# Editing a minibinder against an Immunity protein 30 domain-containing protein

Target, from Actinomycetes: MLMGNTPKLEGPTKTTTADPVAEFLRTVRGVLTTAEETIGVEDLEEGLERALAILQRNPEARESFENEIISLIDSPREGVVELVSFVMYELRWTAIQEAVRERMRDPSGNVSNIRLYEAMLDAFSDSWHERDLYRRFA

Starting binder, the first template: DKLLEEFILQLEIAILNEIEMALRYIDKYIKKHKDDDDDDDDLIEKIIDVIERAIENILKGIKLILVDYIDKLINQ

The two are predicted to dock like this:
């Protein structure tokens, strides 16, 4: 019996280091805020580039990033389509593509999301309709 | 009625999302046109295409949401 011990939490010595998943989520929050406040794509693209760079520089965290992206597509707010499309056009992560396809086939009462999922899937094609809107892909 | 409120909310989400995306593309095309000093006819054609695509997507979304709502009413 090992009673009387505090739970073994992540030590306080680890709470201040750079965490790429936390950095990604902060960057995503900024992107979504920009999407809500502005129409212009140019300010949005700046945050999208930072988000993509975080994903590219931290391949060891891919599974964690995939889980966070899946959480976003399950509760899509303004800007999520732009975020997912932009980063997945470059990265083509099959786990995300499959997750979107599954939600299109069984929306579970979130039928309004079907159009958003169609837009996200278009970005997994080299002929993504909106690609030339962004400076990176034009 | 809970079903009606959900239906109205889903319609609002679908329509607003398509309009906002369309406005982003229109804004981008207008700004690019001013910078490049391109022919106005090319800009107008692109804006019409954006509007037509937005209308098609809105109608698709309305159809899906309406069918779902009617199905829920029948099985209520």
């Amino acid at each position: 019996m090992l009673m009387g011990n505090t739970p073994k939490l992540e030590g306080p010595t680890k709470t201040t280091t750079a965490d790429p998943v936390a950095e990604f989520l902060r960057t995503v929050r900024g992107v979504l805020t920009t999407a809500e406040e502005t129409i212009g794509v140019e300010d949005l693209e700046e945050g999208l580039e930072r988000a993509l760079a975080i994903l590219q520089r931290n391949p060891e965290a891919r599974e964690s990033f995939e889980n966070e992206i899946i959480s976003l597509i399950d509760s899509p707010r303004e800007g999520v389509v732009e975020l997912v499309s932009f980063v997945m056009y470059e990265l083509r992560w099959t786990a995300i593509q499959e997750a979107v396809r599954e939600r299109m086939r069984d929306p579970s009462g979130n039928v309004s999301n079907i159009r958003l999922y169609e837009a996200m899937l278009d970005a997994f094609s080299d002929s993504w309709h909106e690609r030339d809107l962004y400076r990176r892909f034009a | 009625d809970k079903l009606l409120e959900e239906f109205i909310l889903q319609l609002e989400i679908a329509i607003l999302n398509e309009i906002e995306m369309a406005l982003r593309y229109i804004d981008k095309y207008i700004k690019k046109h001013k910078d490049d000093d391109d022919d106005d006819d090319d800009l107008i054609e692109k804006i019409i295409d954006v509007i037509e695509r937005a209308i098609e997507n809105i109608l698709k979304g309305i159809k899906l949401i309406l069918v779902d709502y009617i199905d829920k009413l029948i099985n209520q």

All structures and effects here come from comparing computed models, not from measurements.

## 1. I13T + R24Y + K31M

Binder I13 grazes target S112, K31 pairs with target E42, and R24 hydrogen-bonds to the target backbone at A35, T38 and I39 while pairing with E78 and E82. Would these swaps upgrade binding?

No, a large downgrade is predicted, with no reliable pose. Losing the arginine's network is a plausible cause, though not isolated.

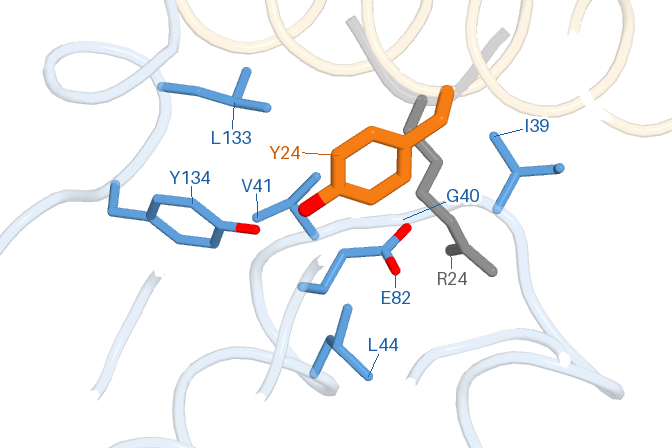
R24Y on the template's pose near target I39 and E82, with the old side chain gray, the new orange and the target blue. Throughout, dashed lines are the polar contacts of just the one model drawn; the text follows the consensus of the predictions, so the two can differ.

## 2. E20K + N57H + V67I

Binder E20 sits against the like-charged target E78, N57 hydrogen-bonds to target R115, and V67 has no lasting contact. Do these edits affect binding?

They seem to: predicted binding improves, and this mutant becomes the template. K20 forms a salt bridge with target E78 and bonds to the A35 backbone. H57 keeps the old contacts and I67 adds none, so relieving charge repulsion is the likeliest explanation.

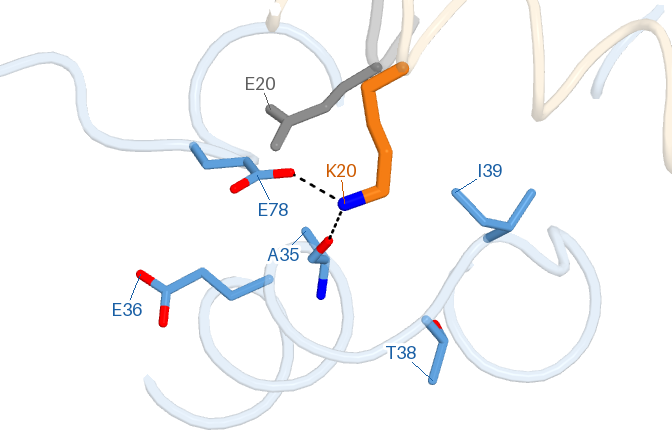
E20K near target A35, I39 and E78.

## 3. L4F + M21F

Binder L4 makes no regular contact, while M21, midway along the first helix, rests on target E82 and E130. What is the effect of two phenylalanines?

Favourable: modelled binding improves, and both are carried forward. F4 stays unengaged, but F21 nestles against target V81, R115 and L116, probably a better home for a nonpolar group than the glutamates.

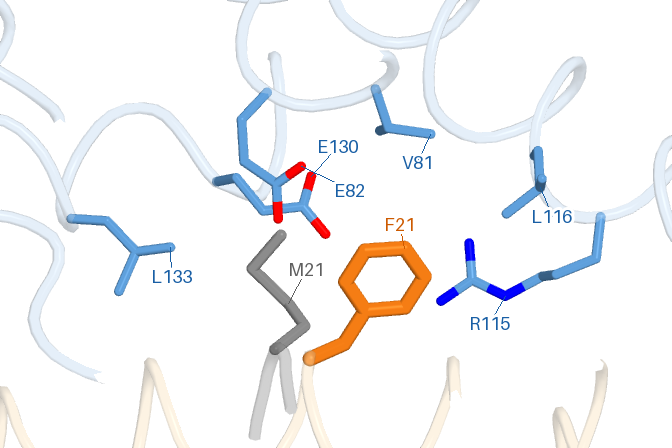
M21F among target V81, E82, R115 and L116.

## 4. L64K

On the second helix, binder L64 leans on target I114. After L64K, how well does the binder bind?

About as well as before, by prediction, so the template stays. Lysine still meets target I114, presumably through its hydrocarbon stem, although binder K60 loses its salt bridge to target E118.

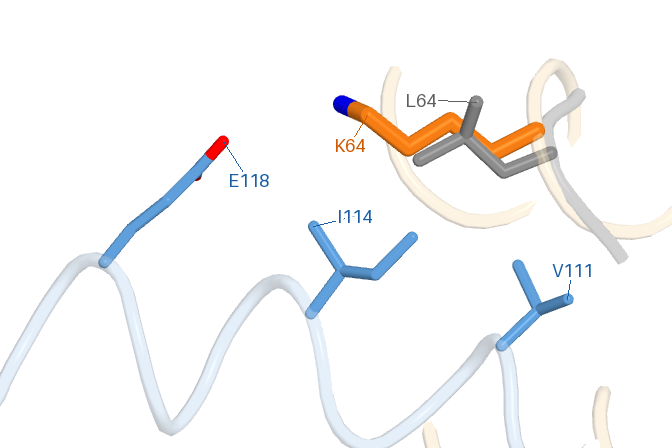
L64K near target I114 and E118.

## 5. Q10N + K20R + H57F

Binder Q10 bonds to the target backbone at V111 and S112, K20 pairs with target E78, and H57 bonds to target R115. Do these edits leave affinity intact?

Yes, computed affinity is about the same, and the template is retained. R20 preserves the lysine's contacts, while N10 and F57 lose their hydrogen bonds. The contacts don't explain why this costs so little.

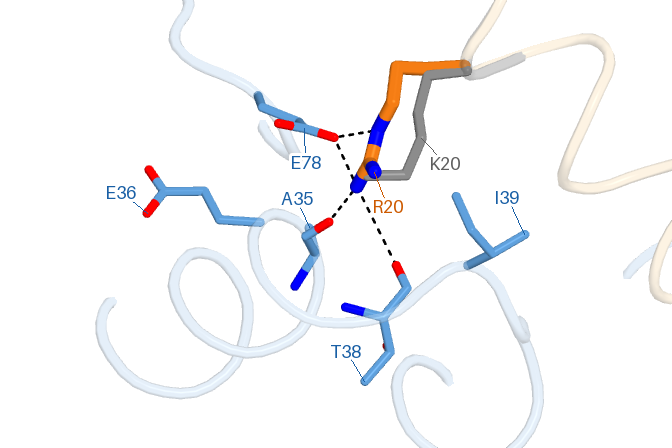
K20R near target A35, T38 and E78.

## 6. F21D + R24E + K28R

Binder F21 occupies the target's V81 and L116 patch, R24 pairs with target E82, and K28 lies on target L133. With only these differences, would binding remain the same?

No, it is predicted to fall sharply, and no dependable complex emerges. Two new carboxylates near target E82 probably bring repulsion while removing the ring's packing and the arginine's bonds.

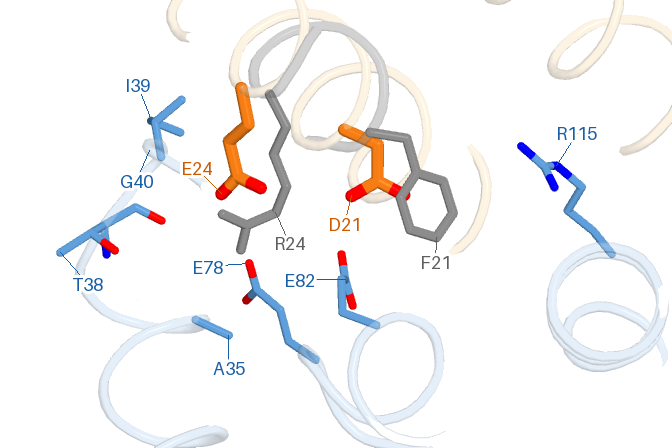
R24E and F21D on the template's pose, near target E78, E82 and R115.

## 7. Q10Y + E18D

Binder Q10 bonds to the backbone of target V111 and S112, and E18 forms a salt bridge with target R115. Suppose both were swapped: would that be an upgrade?

No, modelled binding is far weaker. Y10 bonds to target G109 instead, D18 loses touch with the target, and binder F21 slips off target R115 and L116. Aspartate may be too short, though the bulky tyrosine could share the blame.

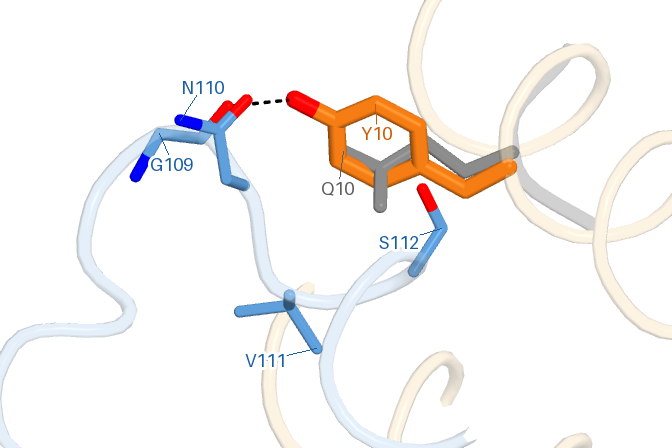
Q10Y near target G109, V111 and S112.

## 8. A14G + R24K + D27L

Binder A14 brushes target S112, R24 grips the backbone around target T38, and D27 touches target I39 near E42. Do these edits affect binding?

Apparently so: predicted binding weakens. L27 still touches target I39 and K24 still pairs with target E82, but binder positions 20 and 24 both lose their backbone bonds. Lysine probably cannot replace arginine's branched hydrogen-bond donor, and glycine may loosen the helix.

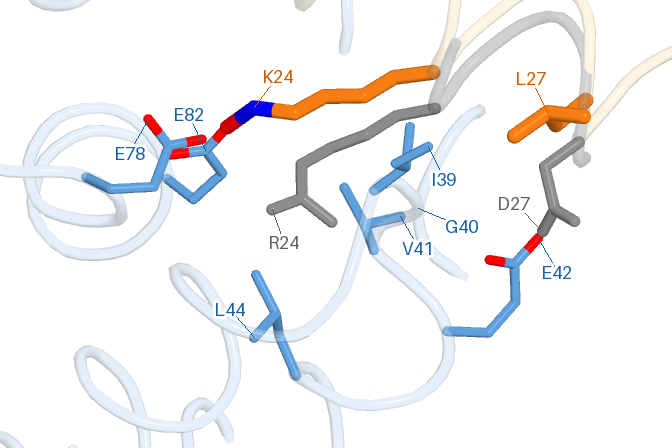
R24K and D27L near target I39, E42 and E82.

## 9. Y25R

Binder Y25 bonds to the backbone of target H129 and lies against E130 and L133. How would you characterise Y25R?

Favourable: computed binding improves, making this the template. R25 keeps the backbone bond and adds salt bridges to target E130 and D132, suggesting that this acidic stretch rewards a positive charge.

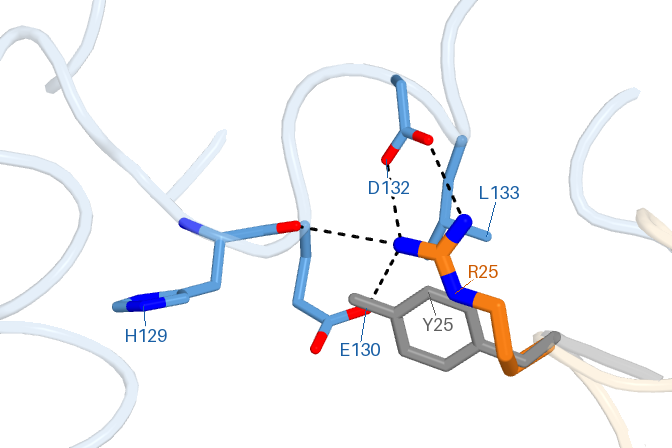
Y25R near target H129, E130 and D132.

## 10. K20Y

Binder K20 pairs with target E78 and bonds to the A35 backbone. After K20Y, how well does the binder bind?

Predicted binding hardly changes, and lysine stays. Y20 rests on target I39 and hydrogen-bonds to E78. Avoiding a negative charge here seems to matter more than supplying a positive one.

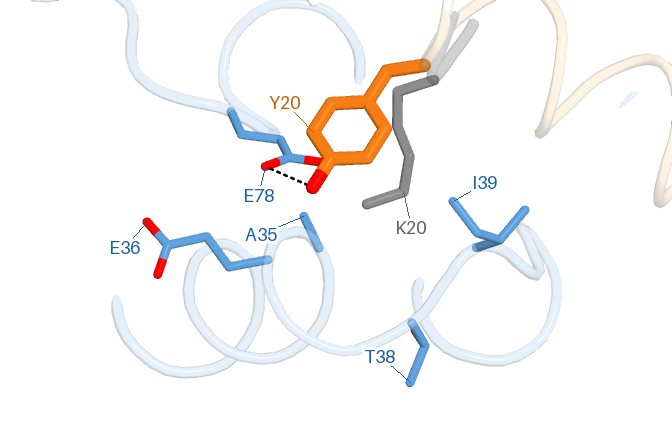
K20Y near target I39 and E78.

## 11. Q10M + E18K + K28L

Binder Q10 and K28 bond to the target backbone around V111 and at L133, respectively, and E18 pairs with target R115. Does affinity survive these edits intact?

No, expected affinity drops steeply, and the binder cannot be placed with confidence. K18 probably repels target R115, while methionine and leucine cannot supply the old hydrogen bonds.

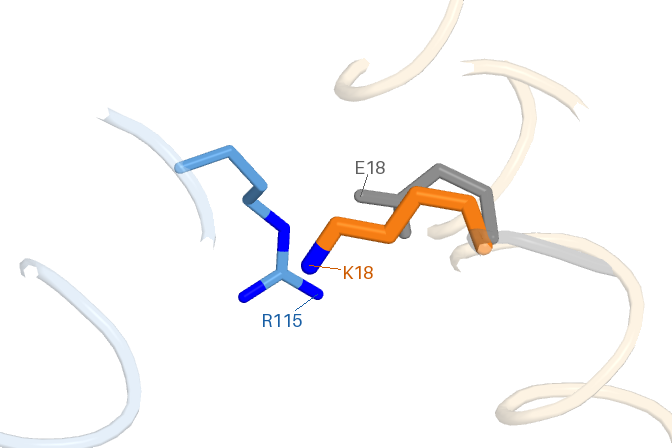
E18K on the template's pose beside target R115.

## 12. F21Y + I65L

Binder F21 contacts target V81, R115 and L116, and I65 touches target S112. If nothing else differed, would binding stay the same?

No, a large decrease is predicted. L65 still meets target S112, but Y21 keeps only target V81, and binder R25 loses target D132. The added hydroxyl may prevent the ring from seating.

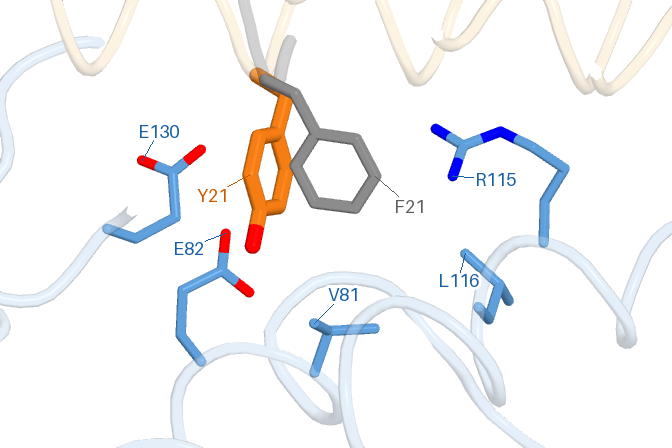
F21Y among target V81, R115 and L116.

## 13. F21I + L64M + K72Y

Binder F21 sits against target V81, R115 and L116, while L64 and K72 only skim target V111 and G109. Would this mutant be an upgrade?

No, it is a major predicted downgrade. M64 reaches target I114, Y72 has no stable partner, and I21 shifts to target E82 and E130. Short, branched isoleucine probably cannot fill the ring's place.

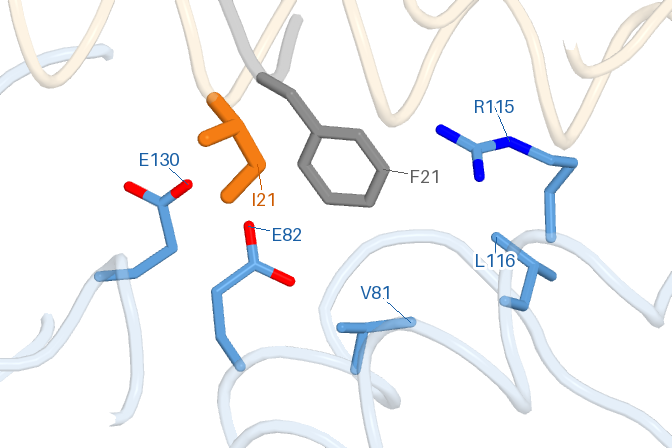
F21I among target V81, E82 and E130.

## 14. N17L + K28V

Binder N17 touches target L116, and K28 bonds to the backbone of target L133. Does making them nonpolar affect binding?

It seems to: modelled binding weakens. L17 gains contact with target E78 and V28 with target V41, but the L133 bond disappears, as does binder Q10's bond to target S112. The extra packing apparently fails to compensate.

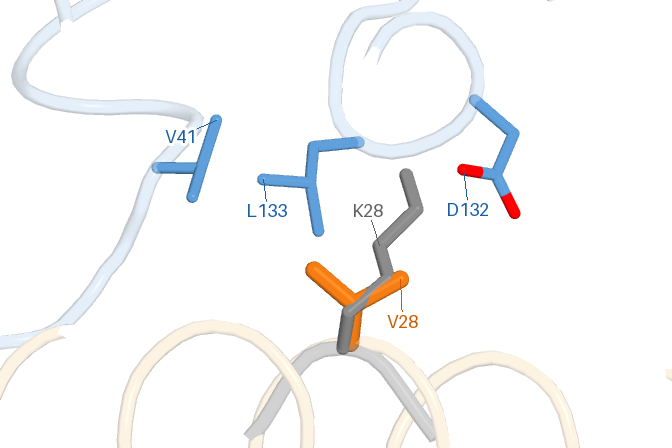
K28V near target V41 and L133.

## 15. F21W + R25Y + H57D

Binder F21 and H57 both touch target R115, while R25 pairs with target E130 and D132. What effect do these edits have?

Strongly unfavourable: predicted binding suffers greatly. W21 leaves target R115 and bonds to E82, Y25 lacks the salt bridges, and D57 pairs with target R115. Undoing Y25R likely contributes, and tryptophan may be too large.

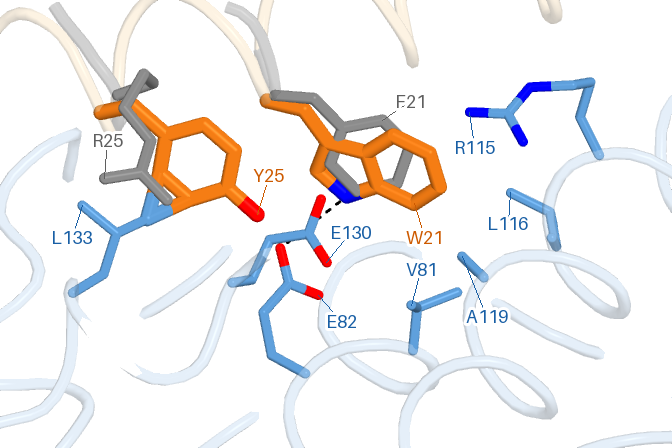
F21W and R25Y near target E82, L116 and E130.

## 16. Q10T + R25K + H57D

Binder Q10 bonds to the backbone around target V111, R25 engages target H129, E130 and D132, and H57 bonds to target R115. How well does this mutant bind?

Far less well, according to the prediction. T10 loses the backbone bonds, and K25 holds target E130 but not H129 or D132. D57 again pairs with target R115 while the binder's ring at 21 loses it, so aspartate may draw that arginine away.

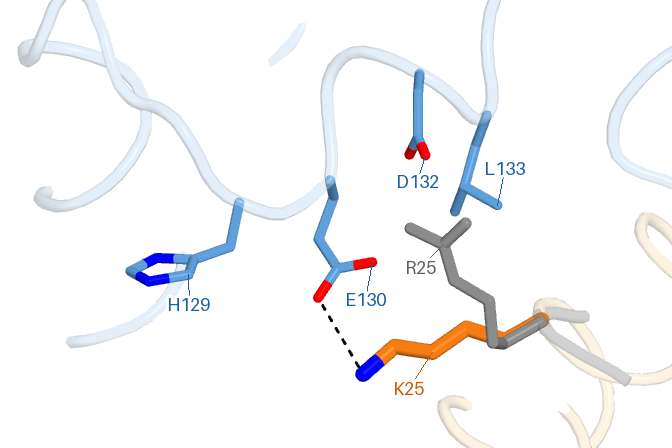
R25K near target H129, E130 and D132.

## 17. E6M

Binder E6, early in the first helix, has no persistent target contact. Does E6M leave affinity intact?

Yes, predicted affinity is essentially unchanged, and the template stands. M6 also makes no lasting contact, which probably explains the tolerance.

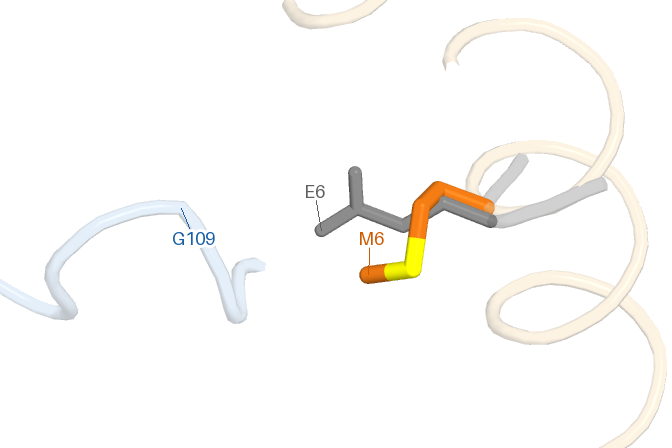
E6M with target G109.

## What does this target want from a binder?

The best design carries E20K + N57H + V67I + L4F + M21F + Y25R and is predicted to bind far better than the start, with a confidently modelled interface.

Its sequence: DKLFEEFILQLEIAILNEIKFALRRIDKYIKKHKDDDDDDDDLIEKIIDVIERAIEHILKGIKLILIDYIDKLINQ

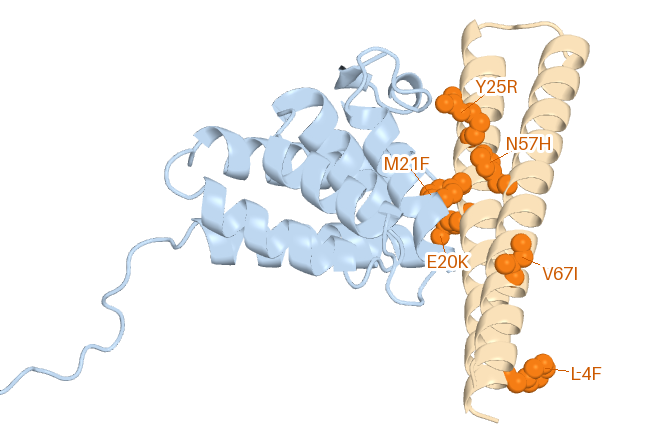
The final complex, with the target pale blue, the binder pale orange and changed side chains as orange spheres.

The predictions favour a first helix that sets phenylalanine 21 against target V81, R115 and L116, with arginines nearby: R24 for target E82 and the backbone around T38, and R25 for target E130 and D132. Binder position 20 accepts lysine or tyrosine, and apparently arginine, opposite target E78. The models also favour keeping binder E18 for target R115 and, less certainly, Q10 and K28 for backbone bonds. Binder positions 6 and 64 tolerate the single edits tried.

They disfavour acids at binder positions 20, 21, 24 and perhaps 57, lysine in place of either arginine, and every alternative tried for F21. These warnings come from combined edits, so each residue's share remains an inference.